# Redesigning a minibinder for a THUMP domain-containing protein

The target is a THUMP domain-containing protein from Sulfolobaceae.

Target sequence: MTSKEVKLVITTAPSKGKKCVSEVLNRIILKDETAQAEEVVQNVVLVKTSLPSFEAYGLVISAPPSCARKIFPVLGSFPSSDVRAIIDEISELLLKSKVAKFFVNCYVRASDFDCKVLEIGIGLRLKGIAEVDYKNPEKVVHVNVINDTAYVSLMGKDQEKVSVKSLS

Starting binder: HPGETPEQKDRRQKEMLKPFIYEFAKVQLVRRGLDPDSPANQIALLREEMAKLSPKELLHKAKRAVVEDLQ

Structure prediction before any mutation:
């Protein structure tokens, strides 16, 4: 038996969090009737599901709710107090994926997480192996820190952003 | 960290980075075929790295001076 873990972090338009909970669930519940979604802080919805994170992402992005602004498939979750574990995991992920050009987006809500330490720590681990490139990254690391948890995603440039073109 | 001064935050962040700086030095020393556990080697490597950081800060100051001259 697998416990349900957070598989998506979704940011919403202002004041649309509750609407987005129900609309996102309508996409996921088609494949997982036990899926749960909750607005945990203003305009941020977490989705718990037994589906793989990228499958849950695909269900939502392929028919995106009008309320959704960004959708992050979660690869891992860590206590926000354990910055070392987060740096180590992200660095290992980038090394295993053979990513040469990347950057890190760190989003903090209801937490005093040290984004600067995260970014410098990853940079030190990867010095001489991979470089930060904001214009032409192969991958972008997204760290969404919400309350006491950091949610990590690895995506192509701009793939977290909801676009009307993805509907066509 | 409520009540934390800017100086306290800076110290805390520096302490959080120290393990990564030590590991960086050891990895670089291994790559150079040097003893990674030698404090002398670690010091020499880190001093070299600190010298590299100084040019970026100097470059920023120089660029600002040129802009001021042009205005």
């Amino acid at each position: 038996m697998t416990s349900k873990e957070v598989k998506l972090v979704i940011t919403t338009a202002p004041s649309k969090g509750k609407k987005c909970v129900s609309e996102v669930l309508n996409r996921i519940i088609l494949k997982d009737e036990t899926a749960q979604a909750e607005e945990v802080v203003q305009n941020v919805v977490l989705v718990k599901t037994s589906l793989p994170s990228f499958e849950a992402y695909g269900l939502v992005i392929s028919a995106p709710p009008s309320c959704a602004r960004k959708i992050f498939p979660v690869l891992g979750s860590f206590p926000s107090s354990d910055v070392r574990a987060i740096i180590d995991e992200i660095s290992e992920l980038l090394l295993k994926s053979k990513v040469a050009k990347f950057f890190v987006n760190c989003y903090v809500r209801a937490s005093d997480f040290d984004c600067k330490v995260l970014e410098i720590g990853i940079g030190l681990r990867l010095k001489g192996i991979a470089e930060v490139d904001y214009k032409n990254p192969e991958k972008v690391v997204h760290v969404n820190v919400i309350n006491d948890t950091a949610y990590v995603s690895l995506m192509g440039k701009d793939q977290e952003k909801v676009s009307v073109k993805s509907l066509s | 960290h409520p009540g934390e001064t800017p100086e306290q935050k800076d110290r805390r962040q520096k302490e959080m980075l120290k393990p990564f700086i030590y590991e960086f030095a050891k990895v670089q020393l291994v790559r150079r075929g040097l003893d990674p556990d030698s404090p002398a080697n670690q010091i020499a490597l880190l001093r070299e790295e600190m010298a590299k950081l100084s040019p970026k800060e100097l470059l920023h100051k120089a660029k600002r001076a040129v802009v001021e001259d042009l205005q």

Every structure and binding outcome here comes from computation rather than measurement.

## R12A, Q13R and E23P

Q: What happens to binding when the binder carries R12A, Q13R and E23P?

A: Predicted binding deteriorates sharply, and the variant cannot be placed reliably on the target. All three changes lie in helix 1. In the starting design, our first incumbent, binder Arg12 forms a salt bridge with target Asp114. Binder Gln13 hydrogen-bonds to that aspartate and rests against target Val117, while binder Glu23 pairs with target Arg125. Alanine and proline cannot form those salt bridges, and proline may also distort the helix, but the blame cannot be divided among the changes.

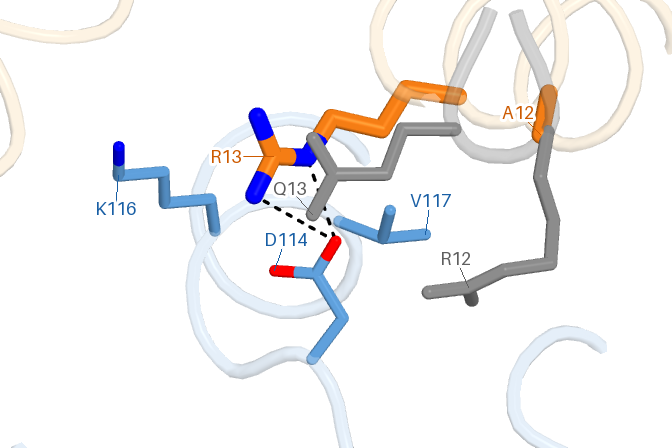
Q13R and R12A near target Asp114, Lys116 and Val117, with old side chains gray, new ones orange and target residues blue. In every panel, a dashed line is a polar contact in that particular model; only those that persist from model to model count as bonds in the text.

## L17D, E23I and F24D

Q: Does the variant with L17D, E23I and F24D hold on to the target more tightly?

A: Seemingly not; its predicted grip loosens greatly, and no dependable pose emerges. In the incumbent's helix 1, Leu17 nestles against target Val117 and Ile120, and Phe24 against target Leu124 and Lys127. Aspartate is short, charged and costly to bury, so it probably suits neither largely nonpolar contact. E23I also removes the charge that pairs with target Arg125.

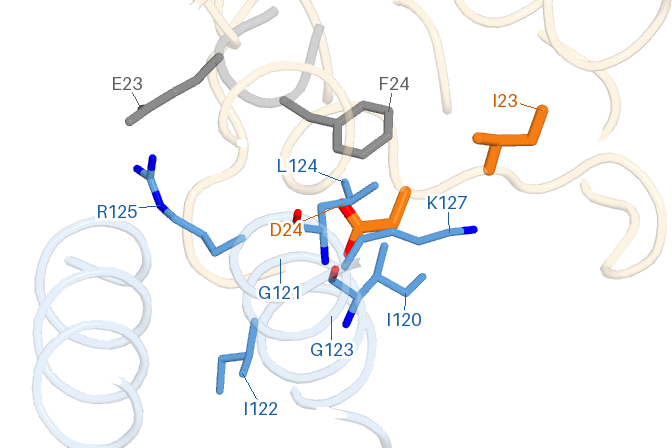
F24D and E23I overlaid on the incumbent's pose, with target residues Ile120 through Arg125 and Lys127.

## E23W

Q: Would you expect E23W to help this binder engage the target?

A: No, it is predicted to hinder engagement severely, leaving the binder's position uncertain. This single change replaces the helix 1 glutamate that pairs with target Arg125 by a large, neutral ring system. The position likely needs its negative charge, although tryptophan's bulk could also be responsible.

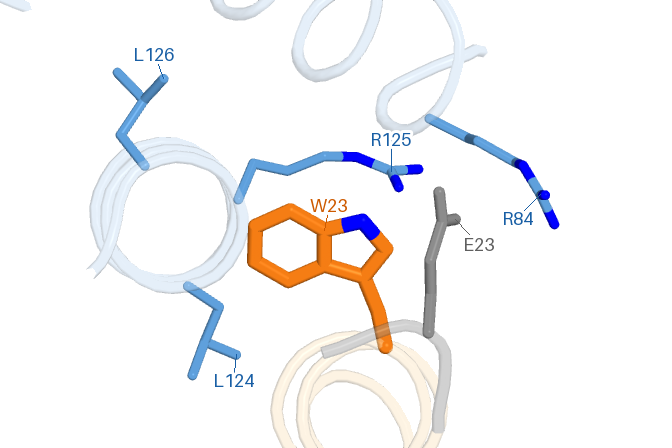
E23W overlaid on the incumbent's pose, with target Arg84, Leu124, Arg125 and Leu126.

## F24I and R31S

Q: Is the variant with F24I and R31S an improvement or a regression against the incumbent?

A: A large regression in predicted binding, with no convincing complex. Both changes are in helix 1, where binder Phe24 lies against target Leu124 and Lys127, and binder Arg31 only grazes target Lys127 and Gly128. Isoleucine is hydrophobic too, but its smaller, branched side chain may not cover what the flat ring does. R31S could contribute as well.

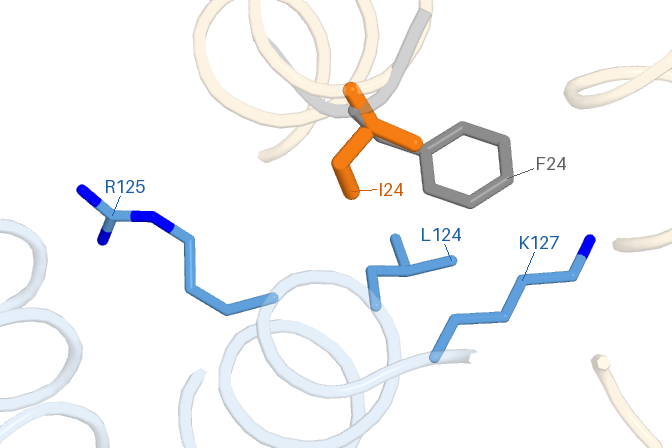
F24I beside target Leu124, Arg125 and Lys127.

## R12N, R31W and E49D

Q: What happens to binding with R12N, R31W and E49D?

A: It is expected to deteriorate badly, and the modelled placement is unreliable. In helix 1, R12N gives up the salt bridge to target Asp114, and R31W puts a bulky ring where arginine just brushes target Lys127 and Gly128. In helix 2, binder Glu49 pairs with target Lys127; aspartate keeps the charge but may fall short of it. Any of these could matter.

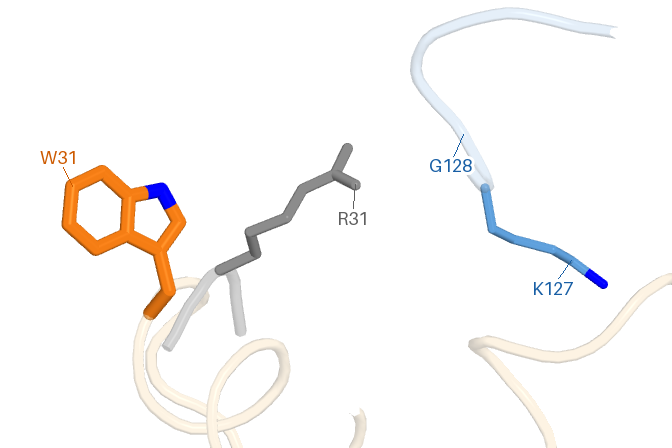
R31W overlaid on the incumbent's pose, with target Lys127 and Gly128.

## P2K, T5S and L45F

Q: Does the variant with P2K, T5S and L45F hold the target more tightly?

A: Seemingly yes, by a wide predicted margin, and it becomes the incumbent with all three changes. In the binder's opening loop, Pro2 has no steady partner, whereas Lys2 just reaches target Asp112. Loop position 5 and helix 2 position 45 make no lasting target contact before or after.

Elsewhere, binder Glu23 gains a salt bridge with target Arg84. The changes may adjust how the binder sits, but their own contacts hardly explain the gain, and none can be credited alone.

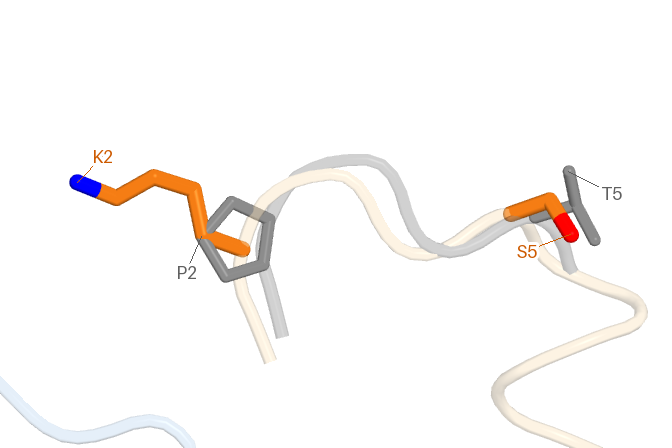
P2K and T5S, with no target residue close enough to draw.

## R12Y

Q: Would you expect R12Y to help the binder engage?

A: No, predicted engagement suffers greatly, and no trustworthy pose remains. Arg12 in binder helix 1 forms a salt bridge with target Asp114. Tyrosine can donate a hydrogen bond but has no positive charge. A need for that charge would also fit the poor variants containing R12A and R12N.

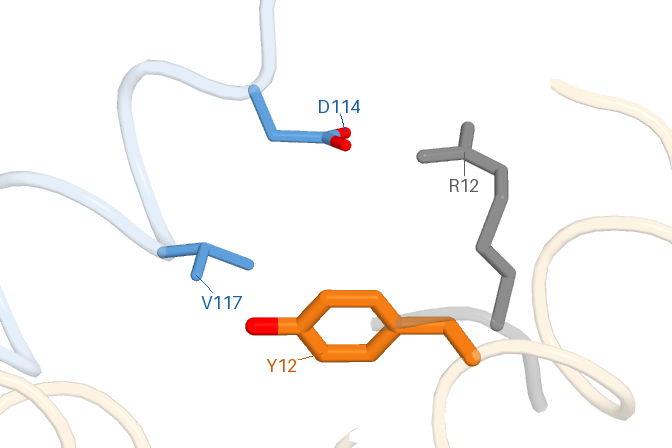
R12Y overlaid on the incumbent's pose, with target Asp114 and Val117.

## E15S

Q: In terms of binding, is E15S an improvement or a regression?

A: A large predicted regression, with the binder's placement left in doubt. Glu15 in binder helix 1 has no consistent target contact, so the contacts do not explain this. Serine favors helices less than glutamate does and might destabilize the main binding helix.

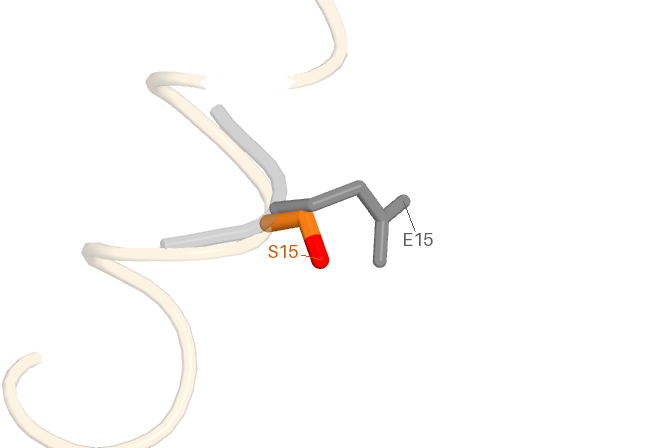
E15S, with no target residue near enough to show.

## P6E

Q: What happens to binding when the binder carries P6E?

A: Computed binding deteriorates steeply. Position 6 sits early in binder helix 1, and neither proline nor glutamate there stays in touch with the target, so the contacts offer no reason. Proline often suits the start of a helix, and its rigidity may help here.

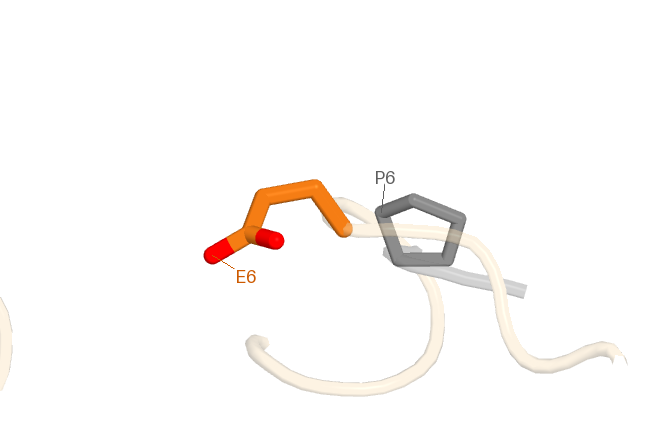
P6E, with no target residue within drawing range.

## K63M

Q: Does the K63M variant hold on more tightly?

A: Seemingly yes; predicted binding improves, and K63M joins the incumbent. Neither lysine nor methionine at this helix 3 position contacts the target steadily. Removing a positive charge might ease the approach to a site rich in arginine and lysine, or the binder's fold might benefit, but no contact confirms either idea.

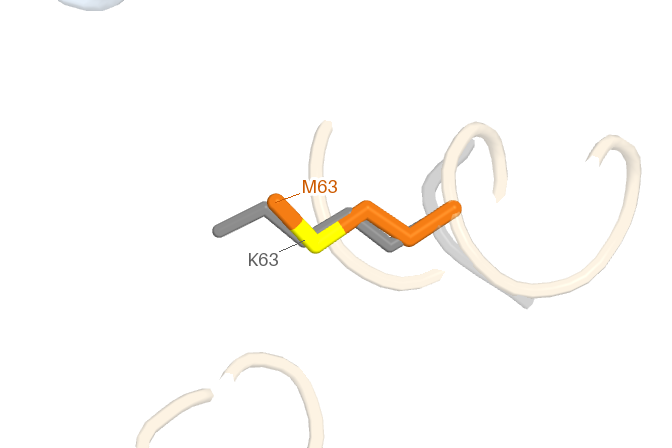
K63M, with no target residue close enough to appear.

## L17Y, E23L and L58S

Q: Would you expect L17Y, E23L and L58S to help engagement?

A: No, they are predicted to hinder it greatly, and the complex has no reliable arrangement. E23L removes the acid that now bridges target Arg84 and Arg125. L17Y puts a larger, more polar group where leucine fits against target Val117 and Ile120. In helix 3, L58S shrinks a side chain that leans on target Lys116 and Ile120. Charge pairing and hydrophobic fit plausibly both suffer.

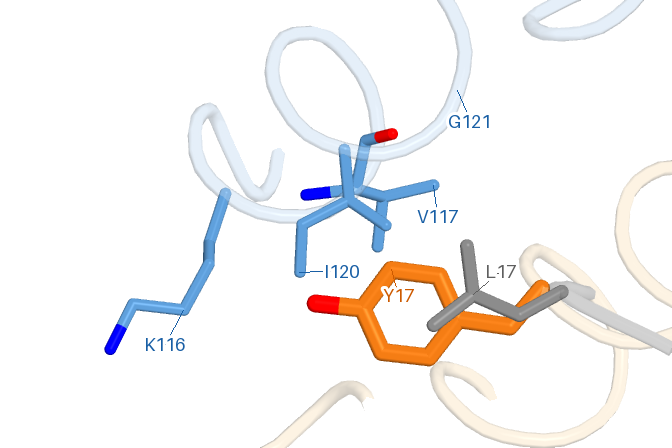
L17Y beside target Lys116, Val117, Ile120 and Gly121.

## P19W

Q: Is P19W an improvement or a regression against the incumbent?

A: A large regression in predicted binding. Pro19 in binder helix 1 only skims target Arg84, whereas tryptophan presses against it. However, the pose shifts, breaking hydrogen bonds from binder His1 to target Asp112 and from binder Gln13 to target Asp114. The added bulk, or a helix reshaped by losing proline, may buy local contact at the expense of the wider fit.

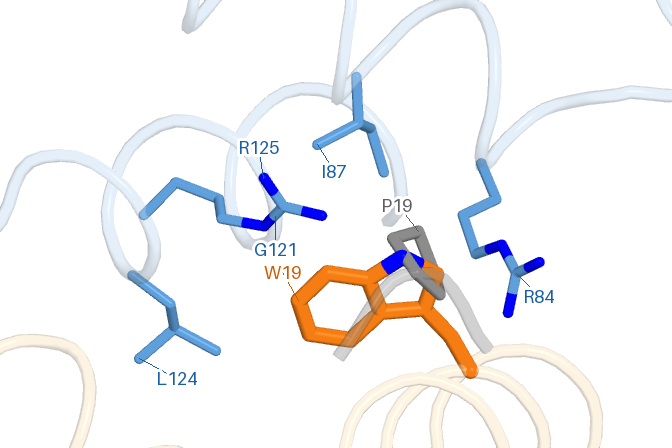
P19W with the old binder overlaid on the new pose, near target Arg84, Ile87, Leu124 and Arg125.

## K2E, Q13F and F20Y

Q: What happens to binding with K2E, Q13F and F20Y?

A: It is predicted to deteriorate sharply. Binder Tyr20 keeps phenylalanine's contacts with target Arg84, Ile87 and Arg125, adds target Leu124 and hydrogen-bonds to target Asp88. Binder Phe13 lies against target Asp114 and Val117 but loses glutamine's hydrogen bond. Loop position 2 has no steady partner in either design.

Elsewhere, binder Glu23 loses its salt bridge to target Arg125, and binder His1 and Met16 no longer rest on target Asp112 and Asp114, respectively. These losses may outweigh the new contacts.

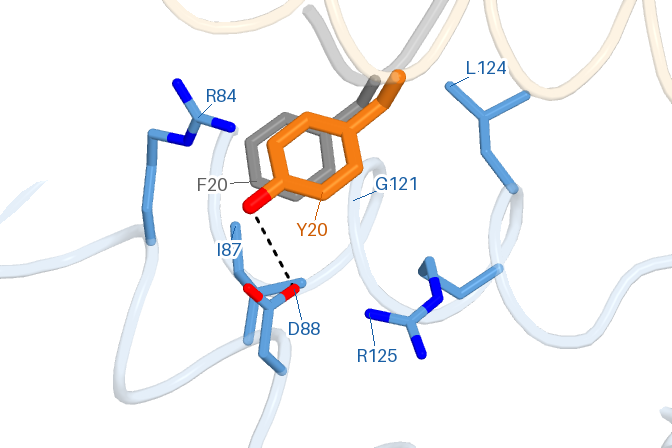
F20Y among target Arg84, Ile87, Asp88, Leu124 and Arg125.

## H1R and F20L

Q: Does the variant with H1R and F20L grip the target more tightly?

A: Seemingly yes; predicted binding improves, and both changes enter the incumbent. Binder His1 hydrogen-bonds to target Asp112 and sits against it, whereas arginine only brushes it. Binder Leu20 keeps target Ile87 but gives up the ring's contacts with target Arg84 and Arg125. Binder Gln13 now also packs against target Asp114 while binder Met16 leaves it, and binder Leu58 leaves target Lys116.

Contacts are mostly lost, so they explain the gain poorly. The smaller leucine may let helix 1 settle better, but neither change is tested alone.

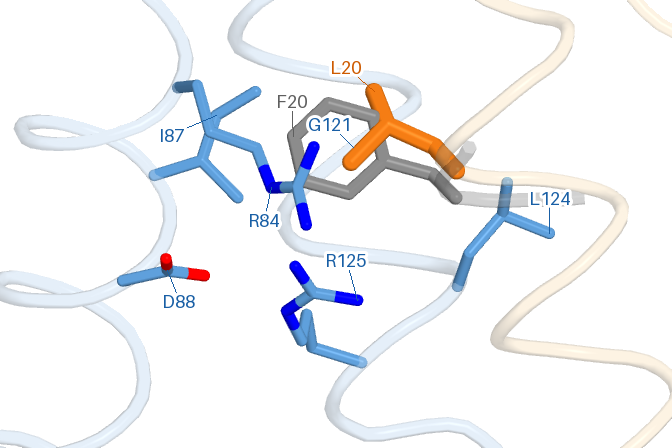
F20L among target Arg84, Ile87, Asp88, Leu124 and Arg125.

## M16F

Q: Would you expect M16F to help the binder engage?

A: No, predicted engagement seems about the same, so the incumbent stays. Met16 in binder helix 1 touches target Val117, and phenylalanine also reaches target Val83, Arg84 and Ile87. This largely hydrophobic patch apparently accepts either side chain without rewarding the extra coverage.

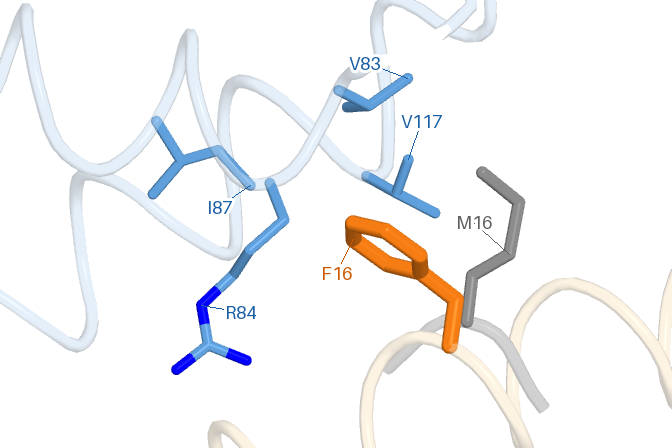
M16F beside target Val83, Arg84, Ile87 and Val117.

## R1Y, Q13F and L17F

Q: Is the variant with R1Y, Q13F and L17F an improvement or a regression?

A: A large predicted regression, without a credible pose. Binder Arg1 only grazes target Asp112, so has little contact to lose. Q13F removes the hydrogen bond to target Asp114, and L17F may crowd the spot where leucine meets target Val117 and Ile120. Every variant altering binder Gln13 or Leu17 fares badly, though always with other changes present.

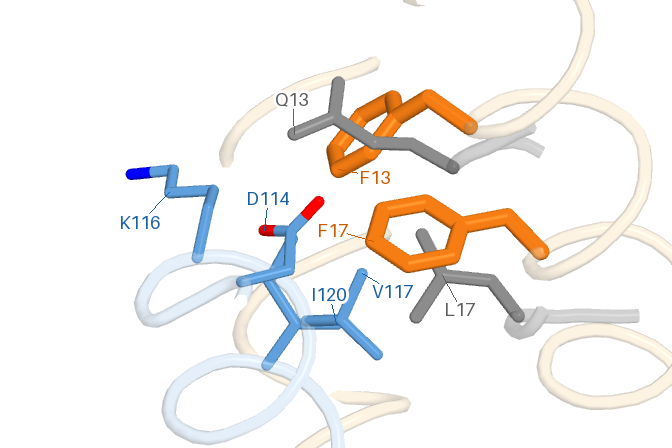
Q13F and L17F overlaid on the incumbent's pose, with target Asp114, Lys116, Val117 and Ile120.

## The resulting design

The best design carries H1R, P2K, T5S, F20L, L45F and K63M. It is predicted to bind far better than the start, with a confidently modelled interface.

Final binder: RKGESPEQKDRRQKEMLKPLIYEFAKVQLVRRGLDPDSPANQIAFLREEMAKLSPKELLHKAMRAVVEDLQ

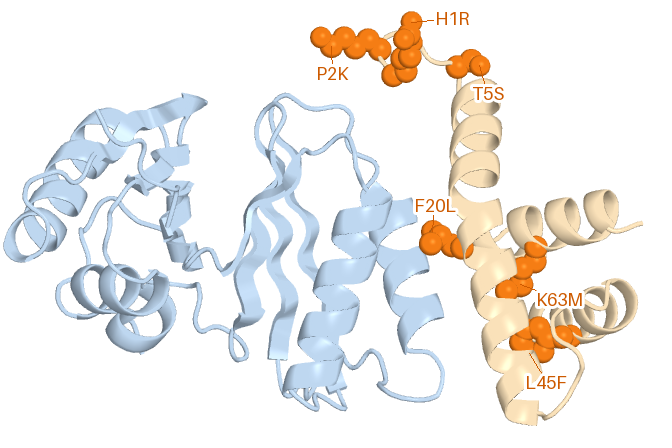
The whole final complex, with the target pale blue, the binder pale orange and side chains that differ from the start as orange spheres.

## What this target wants

The predictions favor a helix 1 with a hydrophobic face flanked by polar anchors. These anchors are a positive Arg12 and a hydrogen-bonding Gln13 for target Asp114, and a negative Glu23 for target Arg84 and Arg125. Single changes support binder Arg12 and Glu23 most directly. Binder Arg31 adds a hydrogen bond to the backbone of target Lys127.

On the binder's hydrophobic face, they favor methionine or phenylalanine at 16 against target Val117, leucine at 17 against target Val117 and Ile120, leucine at 20 against target Ile87, and phenylalanine at 24 against target Leu124 and Lys127. Binder Leu58 and Leu59 in helix 3 together cover target Ile120 and Leu124.

The predictions discourage neutralizing binder positions 12 or 23 and placing tryptophan at 19. Combined changes also caution against replacing binder Gln13, putting aspartate at 17 or 24, or putting rings at 17. Binder Pro6 and Glu15 are worth keeping despite having no steady target contact, and bulk added merely to touch more of the target brings no predicted gain.